# Replacements in a minibinder for an archaeal PUA-like domain

The target is the rRNA small subunit methyltransferase F RNA-binding PUA-like domain-containing protein from Candidatus Bathyarchaeota archaeon.

Target sequence: MPNLERYRICSDEEVKRILDFLEEKYGFPKHVFDGYTFLVRGRNSIWIFSGHPSILEMIPYINAAGLRALHLSVKKTLKPTTIFLQVFGKYATKNIVELQSEDEAVTFMGGGSIARKYDVEEGFVIVKFGGDVLGCGFYSNGVLKSKIPKISRIRFEWFKE

Starting binder: GLVARIFAFFRTYQAILQTIMALPPRDVEAARRKLERLQRLLRRARAINPADFDRLVESVEDEPHRLVVKGEDFPFELRVPPRQ

The predicted pose of the binder on its target:
């Protein structure tokens, strides 16, 4: 199977570890992920796929399936991706930063930092505003940094005119 | 205003992603409703900001999992990358 050179379906034990991490760190109920398949791709990427896993064996030239959910950062910590949080983050209950104004939200969506104390653990956090999950942030020493990938950042000039 | 347009586009984009990643519908009527919802969201995103919609579509086309609005059962996860 050509696509199996790039993918491996997570074992039941690996899925358990992923779900335990997401529950313990961010409060995701495990049942939210019922029916999805977790895949390992490469050395540091965990993907989540909404199709039936047998489809991966039927398509000889597939380069990617689903979306990247987590990756192992350079410091060996699991980081949820912004796109994973934009899809699933509404179910999280822990380590959530609630932004306080539209100005903060636009700053964060554009990749900027916010100097404010939040009642969350230091590290990767889920950033929300007005019921919307904006993406992944990094909180340390009273500074929230945006971890929205450069290509995904909303830019002010895109909406002029 | 400008900020309102930014949030309208962002929310439409999130709804598109969530619709794509929802589990496959169990029957034909549910599949039709999912496709109709996706078509409405794509039209709304294009109406809000045609330039960024075109950039979003190009970004998806560079990734093997593209937006597909043709009623295929697994449009996002099943696309073979274009050879062109």
């Amino acid at each position: 199977m050509p696509n199996l050179e790039r993918y491996r379906i997570c074992s039941d034990e690996e899925v358990k570890r992923i779900l335990d991490f997401l529950e313990e760190k961010y409060g995701f109920p495990k049942h939210v992920f019922d029916g999805y398949t977790f895949l390992v791709r490469g050395r540091n990427s965990i993907w989540i796929f909404s199709g039936h896993p047998s489809i991966l064996e039927m398509i000889p030239y597939i380069n990617a399936a689903g979306l990247r959910a987590l990756h192992l950062s350079v410091k060996k910590t699991l980081k949820p991706t912004t796109i994973f949080l934009q899809v699933f983050g509404k179910y999280a209950t822990k380590n959530i930063v609630e932004l306080q104004s539209e100005d903060e939200a636009v700053t964060f969506m554009g990749g900027g930092s916010i100097a404010r104390k939040y009642d969350v653990e230091e590290g990767f956090v889920i950033v929300k505003f007005g019921g919307d999950v904006l993406g992944c942030g990094f909180y340390s020493n009273g500074v929230l940094k945006s971890k929205i990938p450069k290509i995904s950042r909303i830019r002010f000039e895109w909406f002029k005119e | 205003g400008l900020v309102a347009r930014i949030f309208a586009f962002f929310r439409t984009y999130q709804a598109i992603l969530q619709t794509i990643m929802a589990l496959p519908p169990r029957d034909v009527e549910a599949a039709r409703r999912k496709l109709e919802r996706l078509q409405r969201l794509l039209r709304r995103a294009r109406a809000i900001n045609p330039a960024d919609f075109d950039r979003l579509v190009e970004s998806v086309e560079d990734e093997p999992h593209r937006l597909v609005v043709k009623g295929e059962d697994f449009p996002f996860e099943l696309r073979v990358p274009p050879r062109q």

Every structure here is modelled, and every effect on binding is predicted from those models rather than measured.

1. Do M21R and R55Q together help or hurt predicted binding? They hurt badly. In the starting binder, Met21 of the first helix nestles against the target's Ile48, Leu67 and Val87, while Arg55 of the third helix rests on target Trp158. The variant has no reliable placement. A charge in that greasy patch is a plausible cause, though either replacement could be responsible. The start remains the running best.

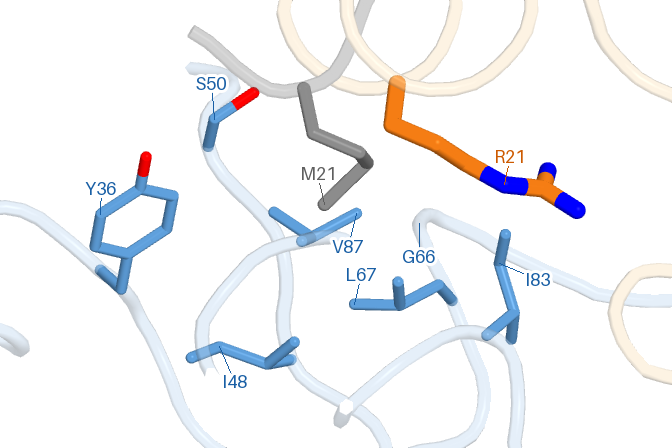
M21R near target Ile48, Leu67 and Val87, with the old side chain gray, the new one orange and target residues blue. Only one of the repeated predictions is pictured each time, with dashes for its possible hydrogen bonds; the text goes by what most predictions agree on, which may be fewer bonds.

2. Would you rate R5M with F7L as positive, negative or null for affinity? Strongly negative, the prediction says. In the first helix, Arg5 hydrogen-bonds to the backbone of target Phe159, and Phe7 covers target Ala105, Met109 and Phe129. Methionine cannot donate that bond and leucine offers less surface, which may be why no convincing complex emerges. Both are dropped.

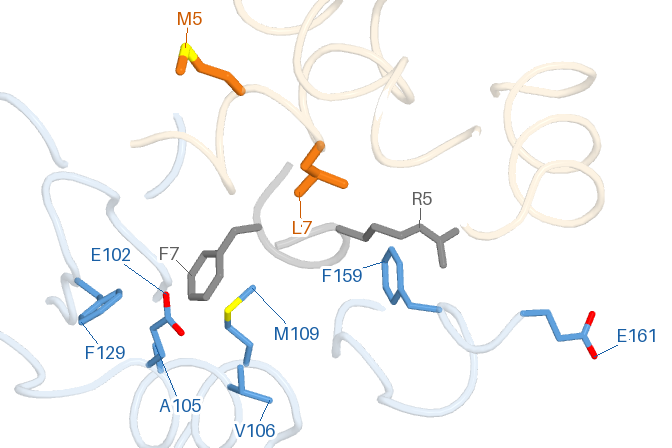
R5M and F7L, laid onto the earlier pose, near target Met109, Phe129 and Phe159.

3. Is the R79E variant a weaker or stronger partner for the target? Stronger, by prediction. Arg79, in the binder's third strand, only grazes target Ile62, and the glutamate makes no lasting contact. The binder shifts, however, and its Arg55 gains hydrogen bonds to the backbone of target Ile151 and Arg153. The benefit of reversing the charge therefore seems indirect. This becomes the running best.

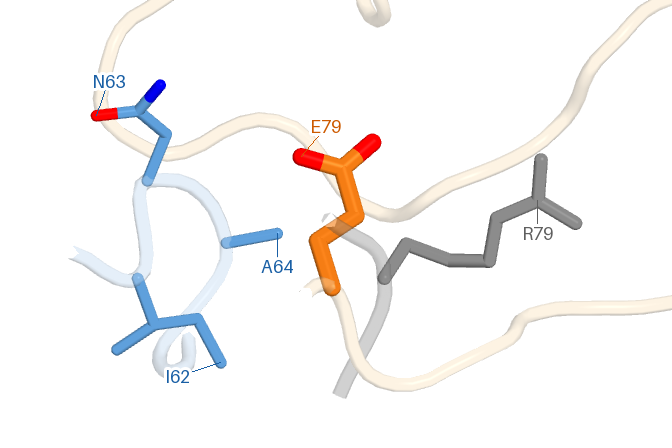
R79E beside target Ile62, Asn63 and Ala64.

4. Does pairing Q18L with P81F help or hurt? It is predicted to hurt greatly. Binder Gln18, in the first helix, touches target Val87 and hydrogen-bonds to the backbone of target Gln86, a bond leucine cannot make. Pro81 sits in a binder loop with no regular target contact. The variant cannot be placed with confidence and is discarded.

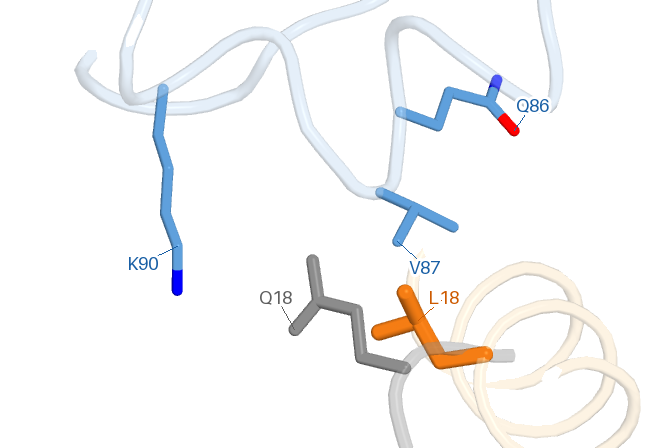
Q18L near target Gln86, Val87 and Lys90.

5. Are Q14R and H65N together positive, negative or null for predicted affinity? Negative, by a wide margin. Gln14, in the binder's first helix, leans on target Gln86 and hydrogen-bonds to the backbone of target Val133. The binder's loop residue His65 has no steady contact. With no dependable model of the new complex, the contacts cannot say which replacement is at fault. Neither is kept.

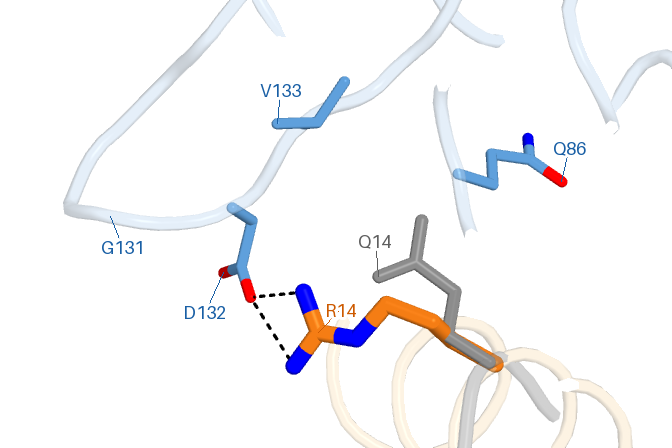
Q14R near target Gln86, Asp132 and Val133.

6. Do Q14M and P24L make a weaker or stronger partner? Far weaker, it appears from the modelling. Methionine lacks the amide with which binder Gln14 reaches target Val133. Leucine removes the rigid ring of binder Pro24, which lies against target Ser50 in the loop after the first helix. Either loss might explain why the binding position becomes uncertain, and the running best stands.

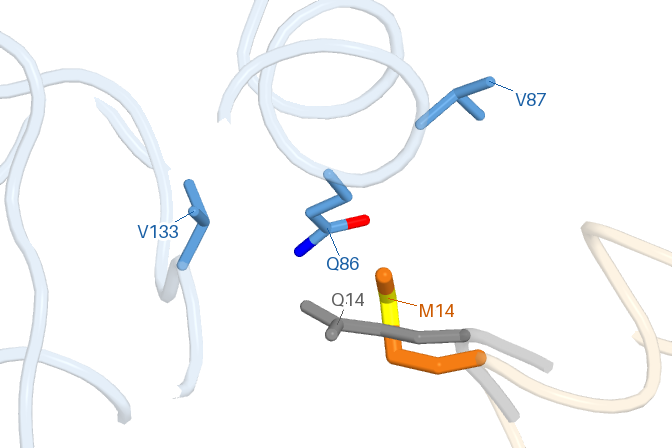
Q14M near target Gln86, Val87 and Val133.

7. Does R11K with L23Y help or hurt? It hurts predicted binding severely. Arg11, in the binder's first helix, forms a salt bridge with target Asp132, and loop residue Leu23 fits against target Gly35 and Tyr36. Lysine keeps the charge but offers fewer hydrogen-bonding options, while tyrosine needs more room than leucine. No trustworthy arrangement results, so the pair is set aside.

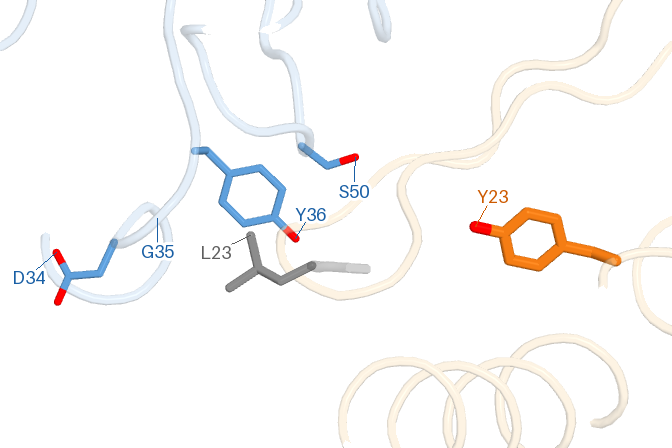
L23Y, laid onto the earlier pose, near target Gly35 and Tyr36.

8. How would you rate F10R for affinity: positive, negative or null? Heavily negative, most likely. Binder Phe10, midway along the first helix, presses on target Gln86, Met109, Val133 and Leu134. With this single replacement, the model no longer settles on a complex. The mostly nonpolar site probably cannot compensate for burying a charge, and phenylalanine stays.

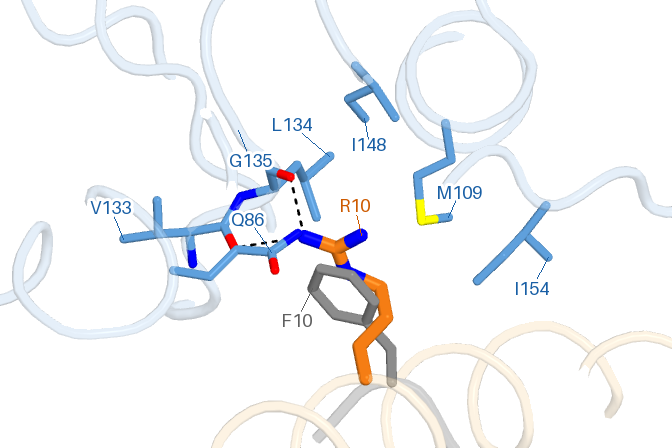
F10R among target Gln86, Met109, Val133 and Leu134.

9. Is the R66P variant a weaker or stronger partner? Much weaker, according to the prediction. Arg66, in the binder's second strand, has no persistent contact, and the proline only brushes target Gly66. Yet the binder moves: its Val3 leaves target Val106, its Phe10 leaves target Gln86, and its Arg55 loses the bond to target Ile151. Proline lacks a backbone NH and may distort the sheet that supports the interface. It is not adopted.

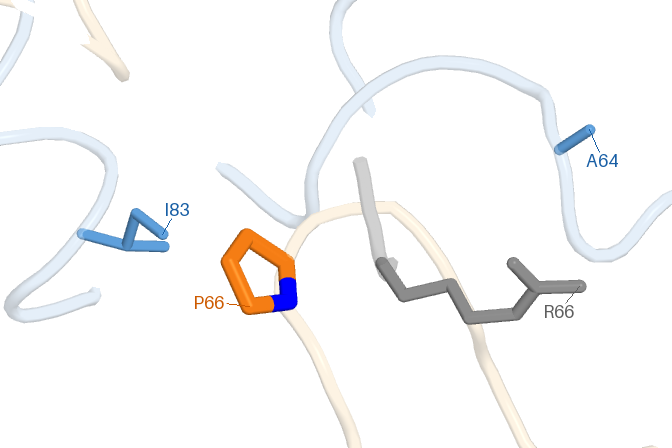
R66P with target Ala64 and Ile83.

10. Does Q18L help or hurt when combined with P81S? The pair is expected to hurt considerably. As in round 4, binder position 18 gives up the amide that bonds to target Gln86, and no credible complex is found. Two similar results cast suspicion on the leucine, but both variants also remove binder Pro81, which could matter for the loop's shape. The running best is unchanged.

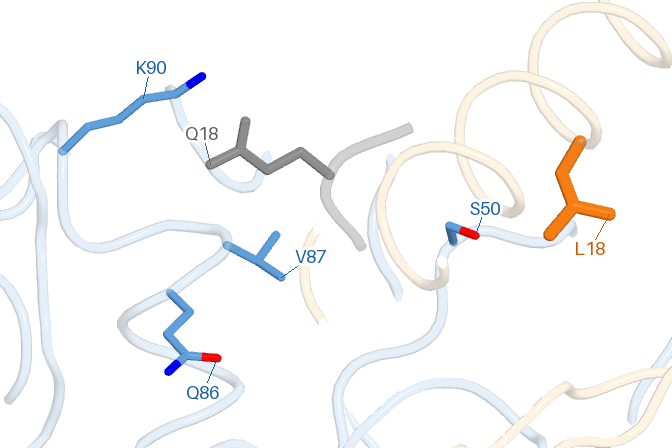
Q18L, laid onto the earlier pose, near target Gln86, Val87 and Lys90.

11. Are L17A and P82Q together positive, negative or null? Sharply negative for computed affinity. Leu17, in the binder's first helix, rests on target Ile83, and alanine is probably too short to fill that space. Pro82, in the binder's final loop, makes no sustained contact. The variant's placement is unreliable, the two effects cannot be separated, and both replacements are left behind.

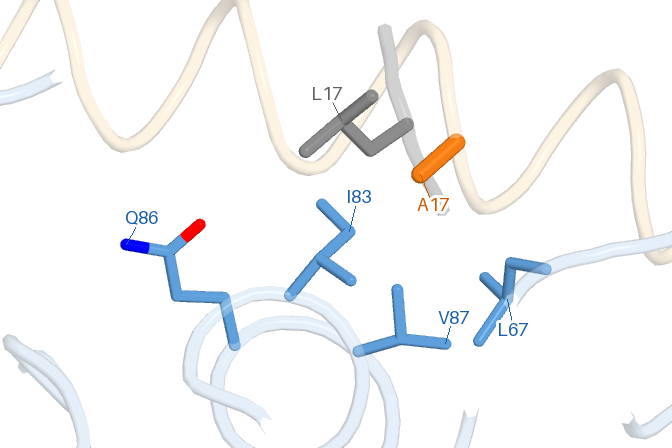
L17A near target Leu67, Ile83 and Val87.

12. Do Q14R and D54A give a weaker or stronger partner? A far stronger one, in the model. Binder Arg14 trades glutamine's contacts with target Gln86 and Val133 for a salt bridge to target Asp132. Position 54, in the third helix, makes no steady contact before or after. As the binder resettles, its Ile6 gains target Val106, Phe10 exchanges target Val133 for Asp132, and Met21 gains target Ala65. Binder Arg11 and Asp52 stop packing against target Asp132 and Trp158, respectively. The salt bridge is an appealing explanation, but Q14R also appeared in round 5, so its value seems to depend on the accompanying replacement. The pair joins R79E in the running best.

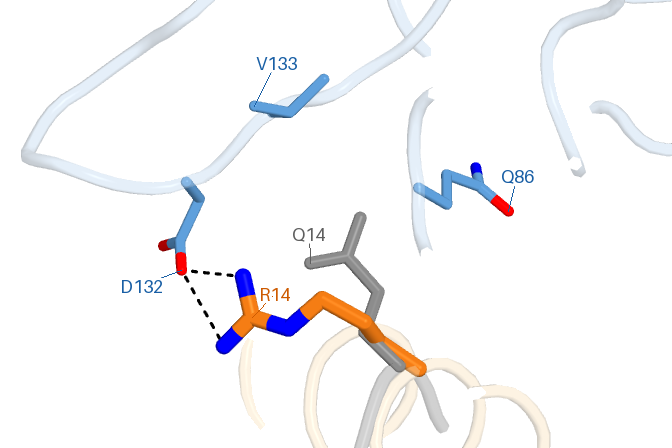
Q14R near target Gln86, Asp132 and Val133.

13. Does D52L with L78Q help or hurt? It does great harm to predicted binding. Asp52, in the binder's third helix, only skims target residues 153 to 156, whereas leucine lies against target Trp158 and Phe159, and neighboring binder residues add contacts to both. In the third strand, however, Gln78 loses leucine's contact with target Asn63. The binder shifts, parting its Phe9 from target Ile154, Phe10 from Asp132 and Met21 from Ala65. These losses seem to outweigh the gains, and neither replacement is retained.

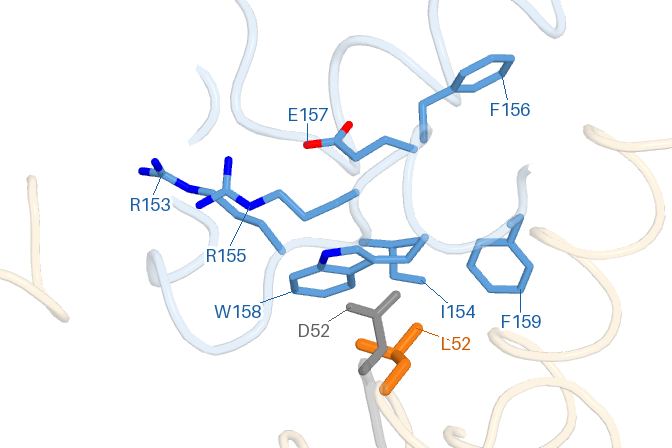
D52L near target Phe156, Trp158 and Phe159.

14. Would you rate F10W with M21I as positive, negative or null for affinity? Very negative, the model suggests. Binder Phe10 now touches target Gln86, Met109, Asp132, Leu134 and Ile154, while Met21 reaches target Ile48, Phe49, Ala65, Gly66, Leu67 and Val87. Both replacements stay hydrophobic, but tryptophan is bulkier and isoleucine is shorter and branched. No well-defined complex results, hinting that shape matters at one or both sites. The original residues stay.

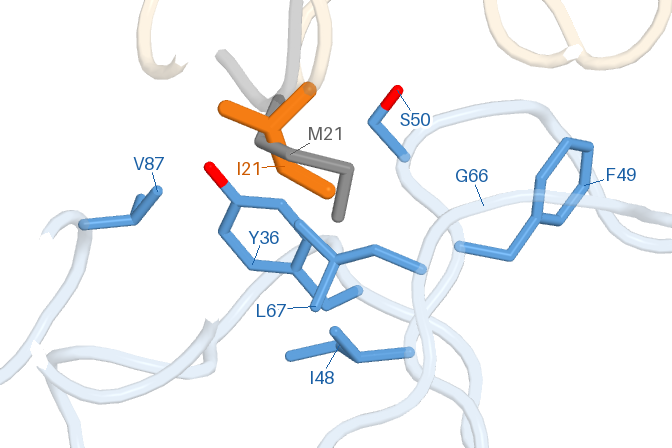
M21I among target Ile48, Phe49, Leu67 and Val87.

15. Is the variant with D52V and P75V a weaker or stronger partner? Stronger, the computation indicates. Binder Val52 replaces aspartate's glancing contacts with packing on target Trp158 and Phe159. In the third strand, Val75 keeps proline's contact with target Pro2 and its backbone bond to Gly66, while trading target Trp47 for Phe49 and Gly66. Binder Arg5 and Phe9 also gain contacts with target Phe159, and Leu2 with target Lys160. Valine suits both an aromatic patch and a strand, but leucine reached the same patch in round 13, so that contact alone does not ensure a gain. Both replacements are kept, with the credit undivided.

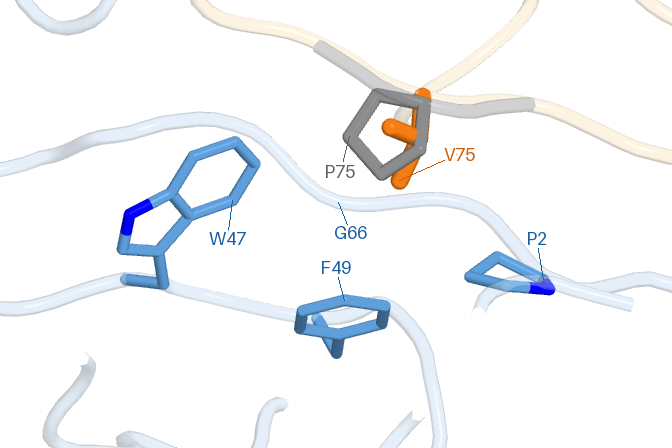
P75V near target Pro2, Trp47, Phe49 and Gly66.

The design from round 15 is the overall best. It carries Q14R, D52V, D54A, P75V and R79E, and is predicted to bind far better than the start, with a confidently modelled interface.

Final binder: GLVARIFAFFRTYRAILQTIMALPPRDVEAARRKLERLQRLLRRARAINPAVFARLVESVEDEPHRLVVKGEDFVFELEVPPRQ

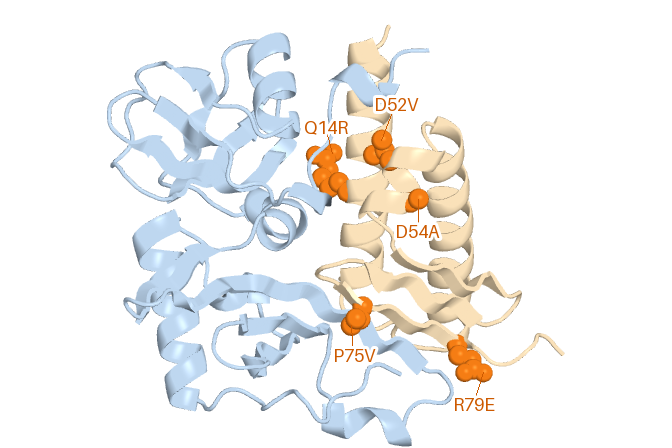
The whole final complex, with the target pale blue, the binder pale orange and side chains that differ from the start as orange spheres.

For this target, the predictions favor a first helix with well-fitted hydrophobic side chains: Phe7 and Phe10 around target Met109, Leu17 on Ile83, and Met21 against Ile48, Leu67 and Val87. Of these, only Phe10 is tested alone. The favored design also directs Arg11 and Arg14 at target Asp132, keeps Gln18 beside target Val87, and surrounds target Trp158 and Phe159 with Arg5, Phe9 and Val52. Its third strand, bearing Val75, Leu78 and Glu79, runs along target residues 62 to 68 and pairs with their backbone.

The predictions disfavor a charge at binder position 10 and proline at position 66. Less certainly, since these replacements come in pairs, they argue against reshaping the hydrophobic anchors, putting leucine at 18 or glutamine at 78, and removing the loop prolines.